# A minibinder on the helical face of PilT

The binder covers a largely helical patch of the twitching motility protein PilT, from unclassified Euryarchaeota. Exposed hydrophobic side chains occupy the middle, with a loop alongside and mostly basic residues around the rim. Our 64-residue minibinder meets it with its second and third helices.

Target sequence, possibly a single domain of the protein: MIVILDSNALIMVFQFRINLESELNRILGSYEIVVPSTIKKELKTLKDKHAKIALSFSERYRTISANGNPDDSIIELAEKEKGVVVTNDRILKKRLREKNIPVVYLRGKNHLEIEGRV

Starting binder: QRVRRLLRRLARLFGEVPINNEYRYIFEYLKRNPNDPDAEEILELLIEEAEEELRRKKKKKKKQ

Structure prediction before any mutation:
């Protein structure tokens, strides 16, 4: 199962000191974390103080080549691979729910929860 | 080299402040890649956050 990281998902790791892999191990069985190339490009433009460390951290995971709008590229990849998306963006979460794509998101600034069926 | 000094300073702070796996990954990555163009900025951020955490621990001790 592919787990797709959005920019804010990478940033939250350092912003809130989330143990990303520990939380995903608790929520999911077998998975591989991936980062679309559009998300890496987005991180390079963000002014958030954690953007650079998030970009560096993303090198831990496989990059998947993608094009166009970051949110669209995430949805397209998730549909193609029947993947799960990690995001805290309310608009993207709504779009994912409408397409029955499972979403992992931050709750209480200290842990992750999943919405939808894997 | 300034990156090496920052790495040593961060290593000492990690002895006093709990470190999670994600922070450990970045620390080890920068040890292997000291010429990363963002290395100094990332290390300065990590040191600042570790020092903040240490200050919180000292504040809690004073209240007890």
């Amino acid at each position: 199962m592919i787990v797709i990281l959005d920019s804010n998902a990478l940033i939250m790791v350092f912003q809130f000191r989330i143990n990303l892999e520990s939380e995903l191990n608790r929520i999911l069985g077998s998975y591989e974390i991936v980062v679309p190339s559009t998300i890496k490009k987005e991180l390079k433009t963000l002014k958030d103080k954690h953007a650079k460390i998030a970009l560096s951290f993303s090198e831990r995971y496989r990059t998947i080549s993608a094009n166009g709008n970051p949110d669209d590229s995430i949805i397209e990849l998730a549909e193609k691979e029947k993947g799960v998306v990690v995001t805290n963006d309310r608009i993207l979460k709504k779009r994912l729910r409408e397409k029955n794509i499972p979403v992992v998101y931050l709750r209480g600034k200290n842990h992750l929860e999943i919405e939808g069926r894997v | 080299q300034r990156v090496r000094r920052l790495l040593r300073r961060l290593a000492r702070l990690f002895g006093e402040v709990p470190i999670n796996n994600e922070y450990r990954y970045i620390f080890e990555y920068l040890k292997r890649n000291p010429n990363d163009p963002d290395a100094e900025e990332i290390l300065e951020l990590l040191i600042e956050e570790a020092e903040e955490e240490l200050r919180r621990k000292k504040k809690k001790k004073k209240k007890q």

The target's hydrophobic centre comprises Val13, Phe14, Ile53 and Phe57, bordered by Arg17, Lys49, His50, Lys52, Glu59 and Arg60. Every structure and binding effect here is computed, and none is measured. Mutations are always in the binder, and each mutant is compared with the parent, meaning the best design so far.

## 1. Ile26 to Val

Owing to Ile26 to Val, the complex is predicted to strengthen. Ile26, in helix 2, lies against the target's Phe14, Ile53, Ser56 and Phe57, and valine keeps the hydrophobic partners while releasing Ser56. The binder's Tyr23, Tyr29 and Leu45 now reach the target's Arg17, Glu59 and Ile53, respectively, so the shorter side chain may let the helices settle closer. This mutant becomes the parent.

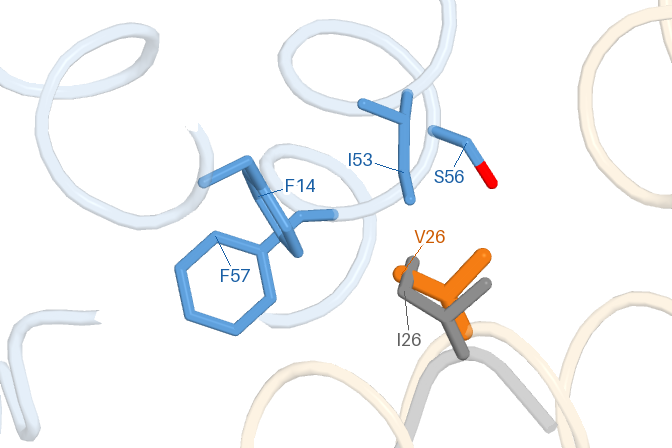
Ile26 to Val, with the old side chain in gray, the new one in orange, and the target's Phe14, Ile53, Ser56 and Phe57 in blue. These views use one predicted model apiece and draw its polar contacts as dashes; some don't hold up in repeat predictions, and the text doesn't count them.

## 2. Asn20 to Leu and Glu49 to Leu

I'd call Asn20 to Leu with Glu49 to Leu a heavy loser for predicted binding. Asn20, in the loop before helix 2, grazes the target's Arg17 and Ile18, while Glu49 in helix 3 hydrogen bonds to the target's His50. Neither leucine finds a lasting partner, and the binder shifts, pulling its Glu22 off the target's Val13, Phe14 and Asn19. Leucine may suit this polar rim poorly, but I can't separate the two mutations.

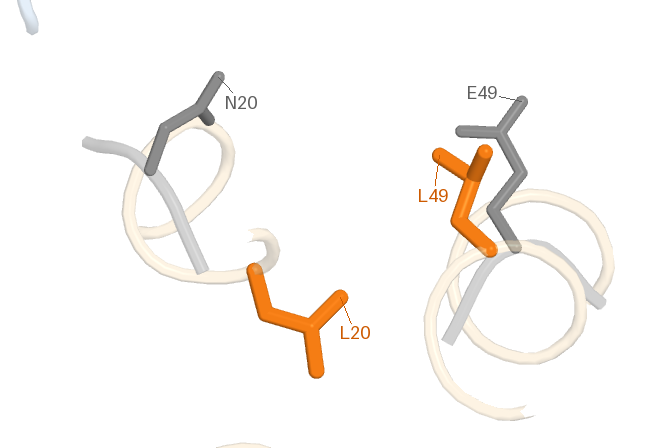
Asn20 to Leu and Glu49 to Leu, with the parent laid onto the new pose and no target residue near enough to draw.

## 3. Asn20 to Glu and Glu22 to Lys

Relative to the parent, Asn20 to Glu with Glu22 to Lys makes a far poorer predicted binder. In the parent, Glu22 of helix 2 nestles among the target's Val13, Phe14, Asn19 and Phe57 and hydrogen bonds to the backbone of the target's Leu20. The mutant cannot be placed reliably. I suspect the charge reversal at that snug site, although the new loop acid could contribute.

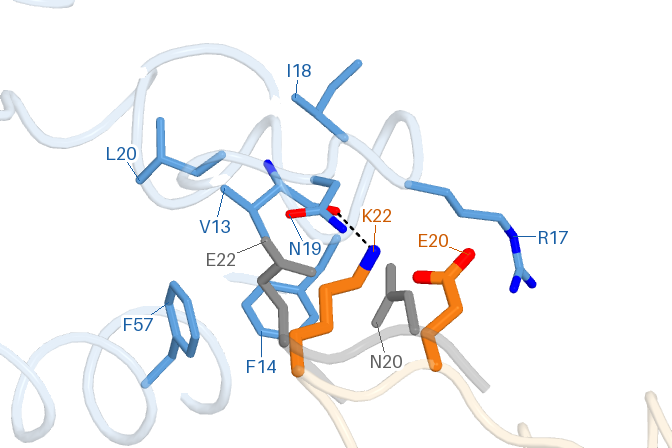
Asn20 to Glu and Glu22 to Lys, near the target's Val13, Phe14, Arg17 to Leu20, and Phe57.

## 4. Tyr23 to Asn and Glu49 to Lys

With Tyr23 to Asn and Glu49 to Lys, the modelled complex weakens sharply. Tyr23 in helix 2 rests against the target's Phe14 and Arg17 and hydrogen bonds to the Phe14 backbone, while Glu49 engages the target's His50. No convincing binding mode emerges for the mutant. Losing the ring and putting lysine on a basic rim are both plausible causes.

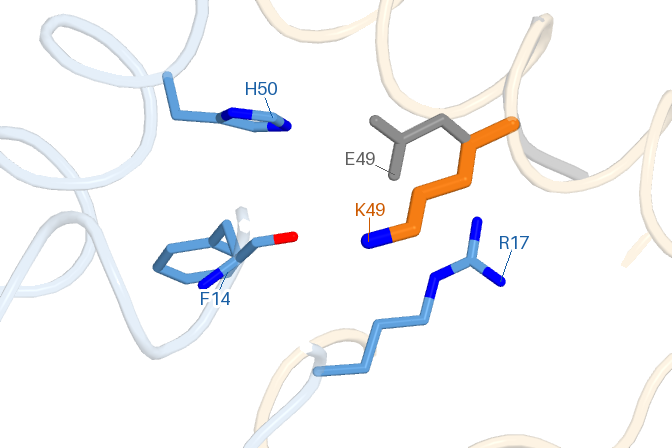
Glu49 to Lys, with the mutant laid onto the parent's pose beside the target's Phe14, Arg17 and His50.

## 5. Glu22 to Lys and Tyr29 to His

I'd expect Glu22 to Lys with Tyr29 to His to lose a great deal of affinity. Lys22 stays against the target's Val13, Phe14 and Phe57, but hydrogen bonds to the backbone of Val13 instead of Leu20. Further along helix 2, His29 touches the target's Glu59 just as tyrosine does. The damage may lie with their neighbours: the binder's Tyr23 loses its hydrogen bond and its contact with Arg17, and Val26 leaves Phe14.

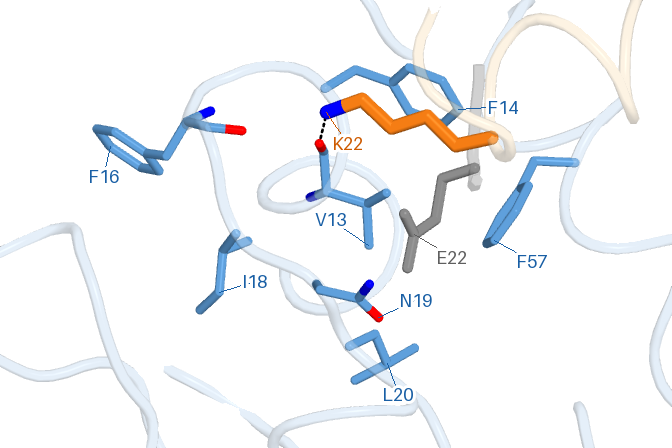
Glu22 to Lys, among target residues including Val13, Phe14, Leu20 and Phe57.

## 6. Glu41 to Asn

Compared with the parent, Glu41 to Asn gives a poorer predicted binder. Glu41 in helix 3 forms a salt bridge with the target's Lys52, whereas the shorter, neutral asparagine holds on to nothing. The binder's Asp38 also loses its bridge to that lysine, which suggests that the two acids work together.

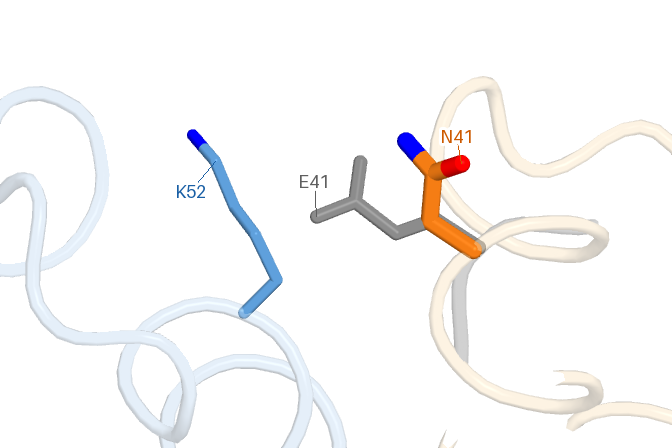
Glu41 to Asn, beside the target's Lys52.

## 7. Glu22 to Lys

Owing to Glu22 to Lys alone, the computed complex weakens drastically. Glutamate's fit against the target's Val13, Phe14 and Phe57 gives way to an uncertain placement of the whole binder. This mutation could therefore account for mutants 3 and 5 without help from their other changes.

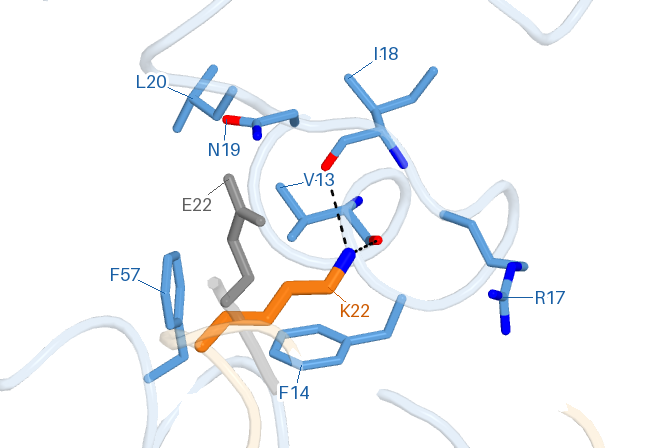
Glu22 to Lys, near the target's Val13, Phe14, Arg17 to Leu20, and Phe57.

## 8. Tyr25 to Phe

I'd call Tyr25 to Phe a winner for predicted binding. Tyr25 in helix 2 leans on the target's Phe57 and Arg60 and hydrogen bonds to the Arg60 backbone. Phenylalanine gives up that bond, keeps both neighbours and adds the target's Glu59. The ring apparently matters more than the hydroxyl, and Phe25 joins Val26 in the parent.

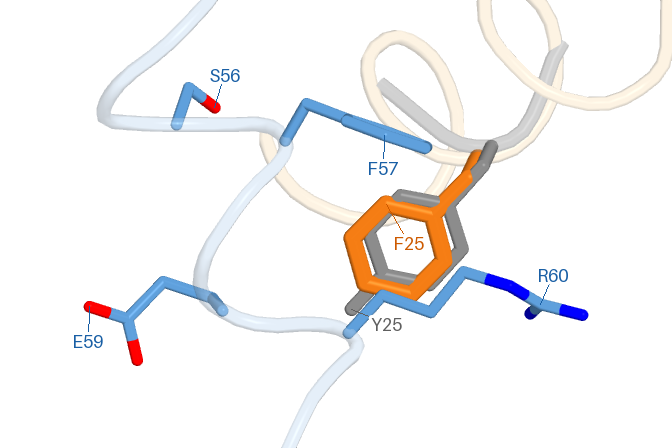
Tyr25 to Phe, with the target's Ser56, Phe57, Glu59 and Arg60.

## 9. Asn20 to Arg

Relative to the parent, Asn20 to Arg makes a much poorer predicted binder. Asn20 has no persistent partner here, and arginine does gain a hydrogen bond to the backbone of the target's Arg17. But the binder moves: its Glu22 leaves the target's Val13, Phe14 and Phe57, and its Phe25 slides onto Phe14, Ile53 and Ser56. The new bond seems poor compensation for that rearrangement.

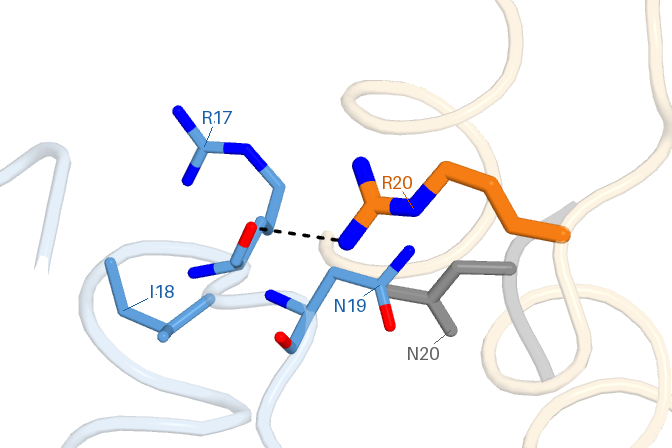
Asn20 to Arg, beside the target's Arg17, Ile18 and Asn19.

## 10. Glu22 to Trp

With Glu22 to Trp, the predicted complex becomes far weaker. Glutamate's neighbours on the target, Val13, Phe14 and Phe57, might seem to invite an indole, yet the mutant finds no dependable pose. The ring may be too bulky, and it cannot offer a carboxylate to the target's backbone.

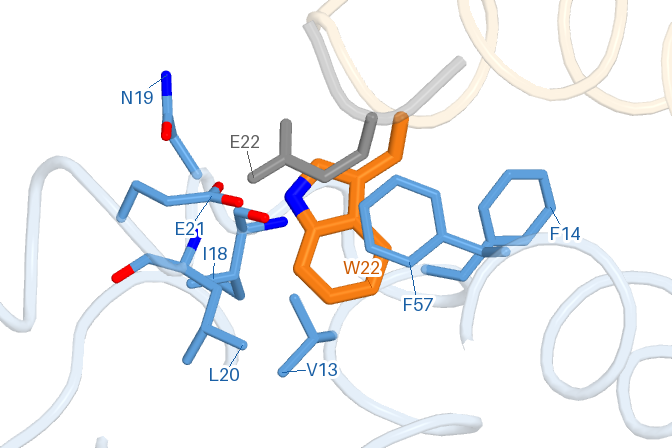
Glu22 to Trp, among target residues including Val13, Phe14, Leu20 and Phe57.

## 11. Glu22 to Val and Ile42 to Gln

I'd call Glu22 to Val with Ile42 to Gln a major loser for modelled binding. The binder repositions, leaving Val22 against the target's Phe14 and Arg17. Ile42 in helix 3 normally covers the target's Lys52 and Ile53, but glutamine instead hydrogen bonds to His50 and the Phe14 backbone. The binder's Phe25 also abandons Glu59 and Arg60. Either mutation could drive the displacement.

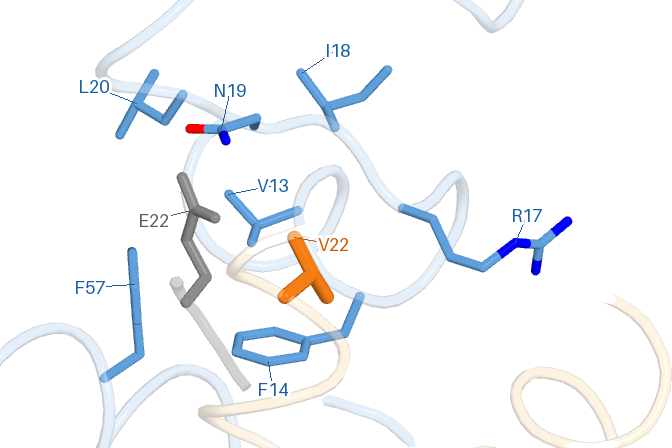
Glu22 to Val, near the target's Val13, Phe14, Arg17 to Leu20, and Phe57.

## 12. Leu45 to Glu

Against the parent, Leu45 to Glu is expected to be a poorer binder. This helix 3 position trades hydrophobic contact with the target's Ile53 for a salt bridge to its Lys49. The pose shifts, separating the binder's Glu22 from Phe57 and its Tyr23 from Phe14. An exposed ion pair probably cannot replace that lost packing.

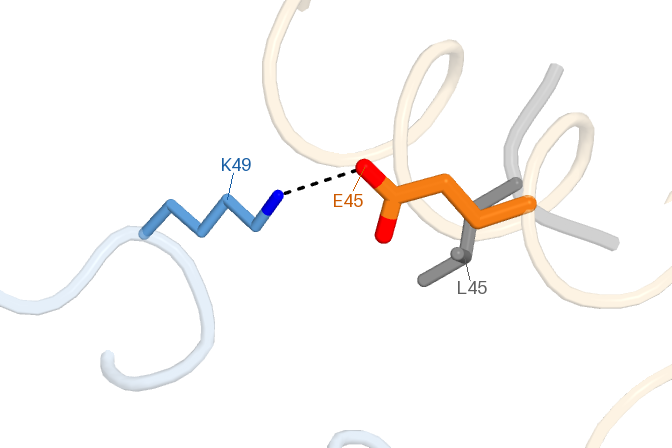
Leu45 to Glu beside the target's Lys49, with the parent laid onto the new pose.

## 13. Tyr29 to Leu and Leu30 to Met

Owing to Tyr29 to Leu and Leu30 to Met, the predicted complex weakens greatly. In the parent, Tyr29 touches the target's Glu59 and Leu30 only brushes its Ser56. The mutant has no trustworthy docking arrangement, and such modest helix 2 contacts don't explain so large a loss.

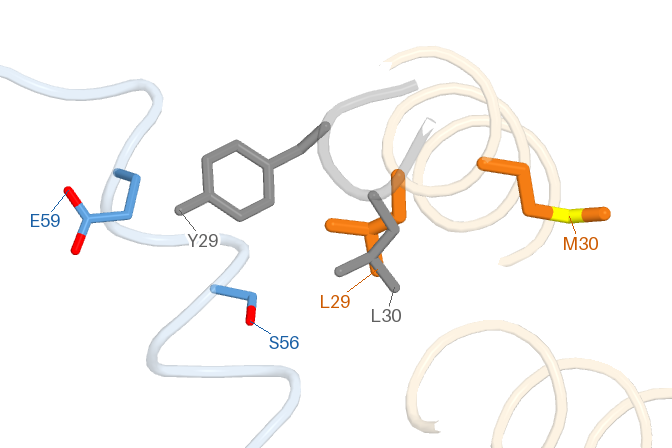
Tyr29 to Leu and Leu30 to Met, with the target's Ser56 and Glu59.

## 14. Asn20 to Arg and Ala50 to Val

I'd count Asn20 to Arg with Ala50 to Val as a winner for predicted binding. Where asparagine is unengaged, Arg20 now lies along the target's Arg17 and hydrogen bonds to the backbone of Val13 and Ile18. There are costs: the binder's Glu22 loses its bond to the target's Leu20, Val26 leaves Phe14, and the binder's Glu53 loses a salt bridge to Arg17.

Neither alanine nor valine at binder position 50 makes steady contact with the target, yet valine is the only difference from mutant 9. It may adjust helix 3 so that arginine fits without displacing the binder, though it is never tested alone. Both mutations pass into the parent.

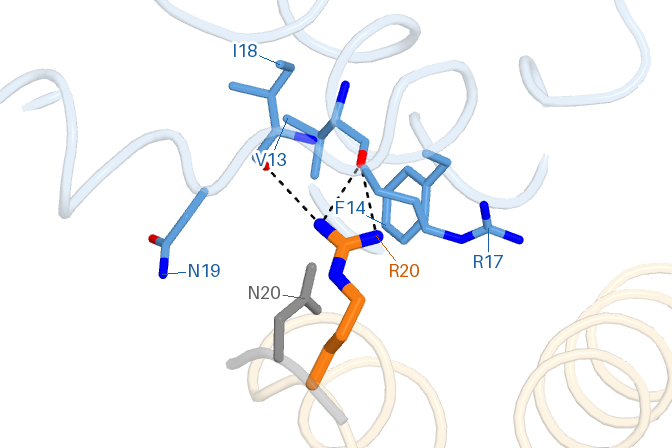
Asn20 to Arg, with the target's Val13, Phe14, Arg17, Ile18 and Asn19.

## 15. Phe25 to Gln

Relative to this parent, Phe25 to Gln makes a poorer predicted binder. Glutamine still touches the target's Phe57 and Arg60 and hydrogen bonds to the latter, but loses Glu59. Even with the binder's Glu22 and Val26 recovering their earlier contacts, a flexible amide seems an inadequate substitute for the ring.

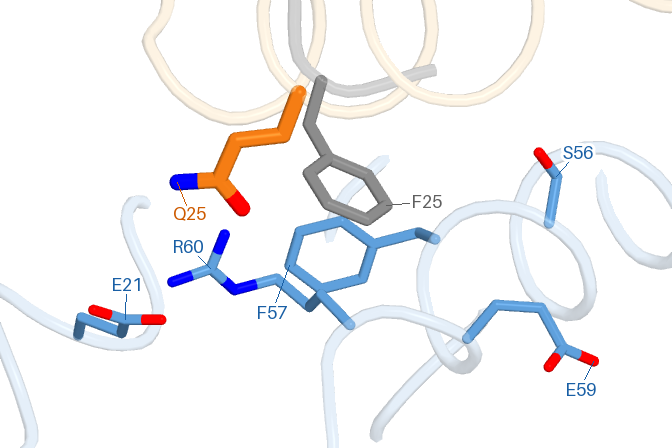
Phe25 to Gln, among target residues including Phe57, Glu59 and Arg60.

## 16. Gln1 to Ser

With Gln1 to Ser, the modelled complex stays about as strong as before. Neither residue at the binder's N-terminus engages the target, so little effect is unsurprising. The parent keeps glutamine.

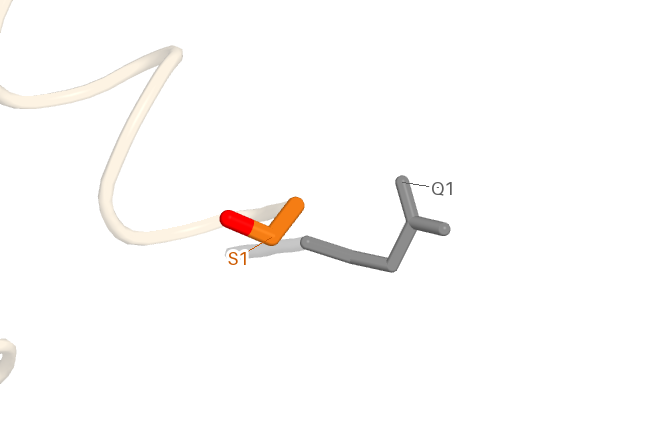
Gln1 to Ser, with no target residue close enough to be shown.

## 17. Phe25 to Asp

I'd call Phe25 to Asp a loser for predicted binding. Aspartate forms a salt bridge with the target's Arg60 and still touches its Phe57, but contact with Glu59 goes. As with tyrosine and glutamine, a polar bond here falls short of phenylalanine, presumably because the site rewards a broad nonpolar face.

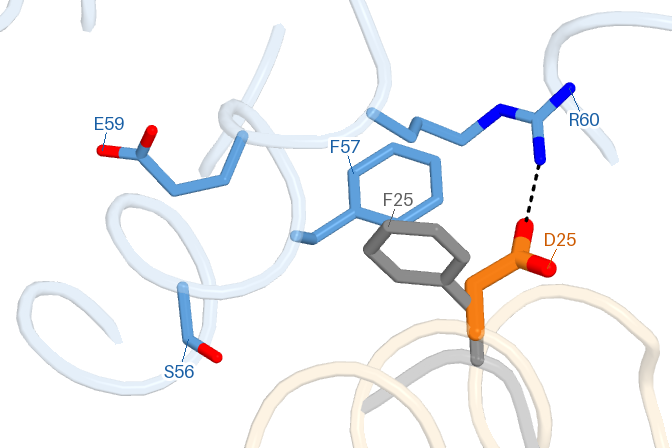
Phe25 to Asp, with the target's Ser56, Phe57, Glu59 and Arg60.

## 18. Arg20 to Lys and Glu22 to Arg

Compared with the parent, Arg20 to Lys with Glu22 to Arg makes a far poorer predicted binder. The pair removes the guanidinium that reaches the target's backbone at Val13 and Ile18, and reverses the charge beside its Phe14 and Phe57. The pose becomes unreliable. Mutant 7 makes me suspect position 22, but Lys20 may share the blame.

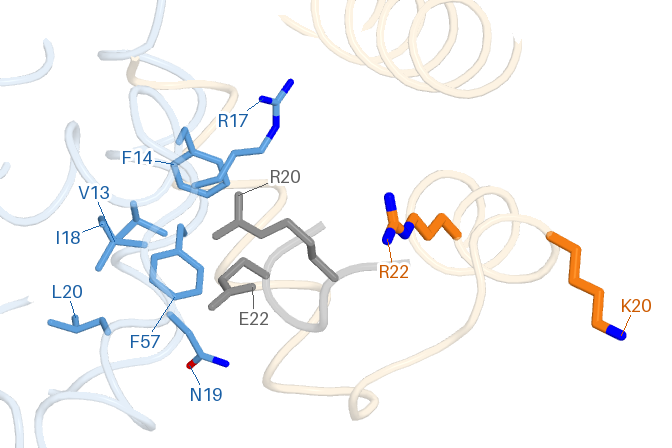
Arg20 to Lys and Glu22 to Arg, with the mutant laid onto the parent's pose near target residues including Val13, Phe14, Arg17 and Phe57.

## What this target wants from a binder

The best design is mutant 14, which carries Asn20 to Arg, Tyr25 to Phe, Ile26 to Val and Ala50 to Val. Its interface is confidently modelled, and its predicted binding is far better than the starting binder's.

Final binder: QRVRRLLRRLARLFGEVPIRNEYRFVFEYLKRNPNDPDAEEILELLIEEVEEELRRKKKKKKKQ

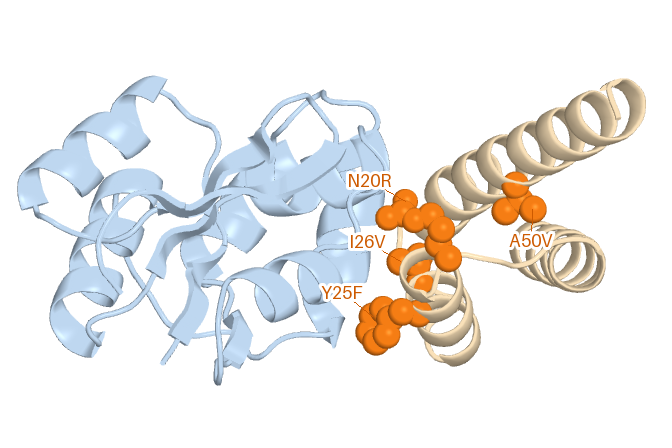
The whole final complex, with the target in pale blue, the binder in pale orange, and side chains that differ from the start as orange spheres.

The predictions favor a close hydrophobic fit at the centre. On helix 2, that means a compact Val26 against the target's Ile53 and Phe57, and a Phe25 ring across its Phe57, Glu59 and Arg60. On helix 3, Ile42, Leu45 and Leu46 cover the target's Ile53. The binder's Tyr23 and Tyr29 add aromatic contacts with Phe14 and Glu59, although neither is tested singly.

Glutamate is strongly favored at binder position 22, against the target's Val13, Phe14 and Phe57, and every mutant that replaces it is predicted to bind far worse. At the rim, the models favor the acids Asp38 and Glu41 for the target's Lys52. The binder's Glu49 ends up paired with the target's Arg17, though its own contribution is never isolated. Arg20 suits the backbone around Val13 and Ile18, but is favored only alongside the binder's Val50.

The changes to avoid, on these predictions, are basic or bulky residues at position 22, a neutral amide in place of Glu41, and polar groups at 25 or 45. A new hydrogen bond or salt bridge tends not to pay when it costs hydrophobic contact or moves the binder off its seat.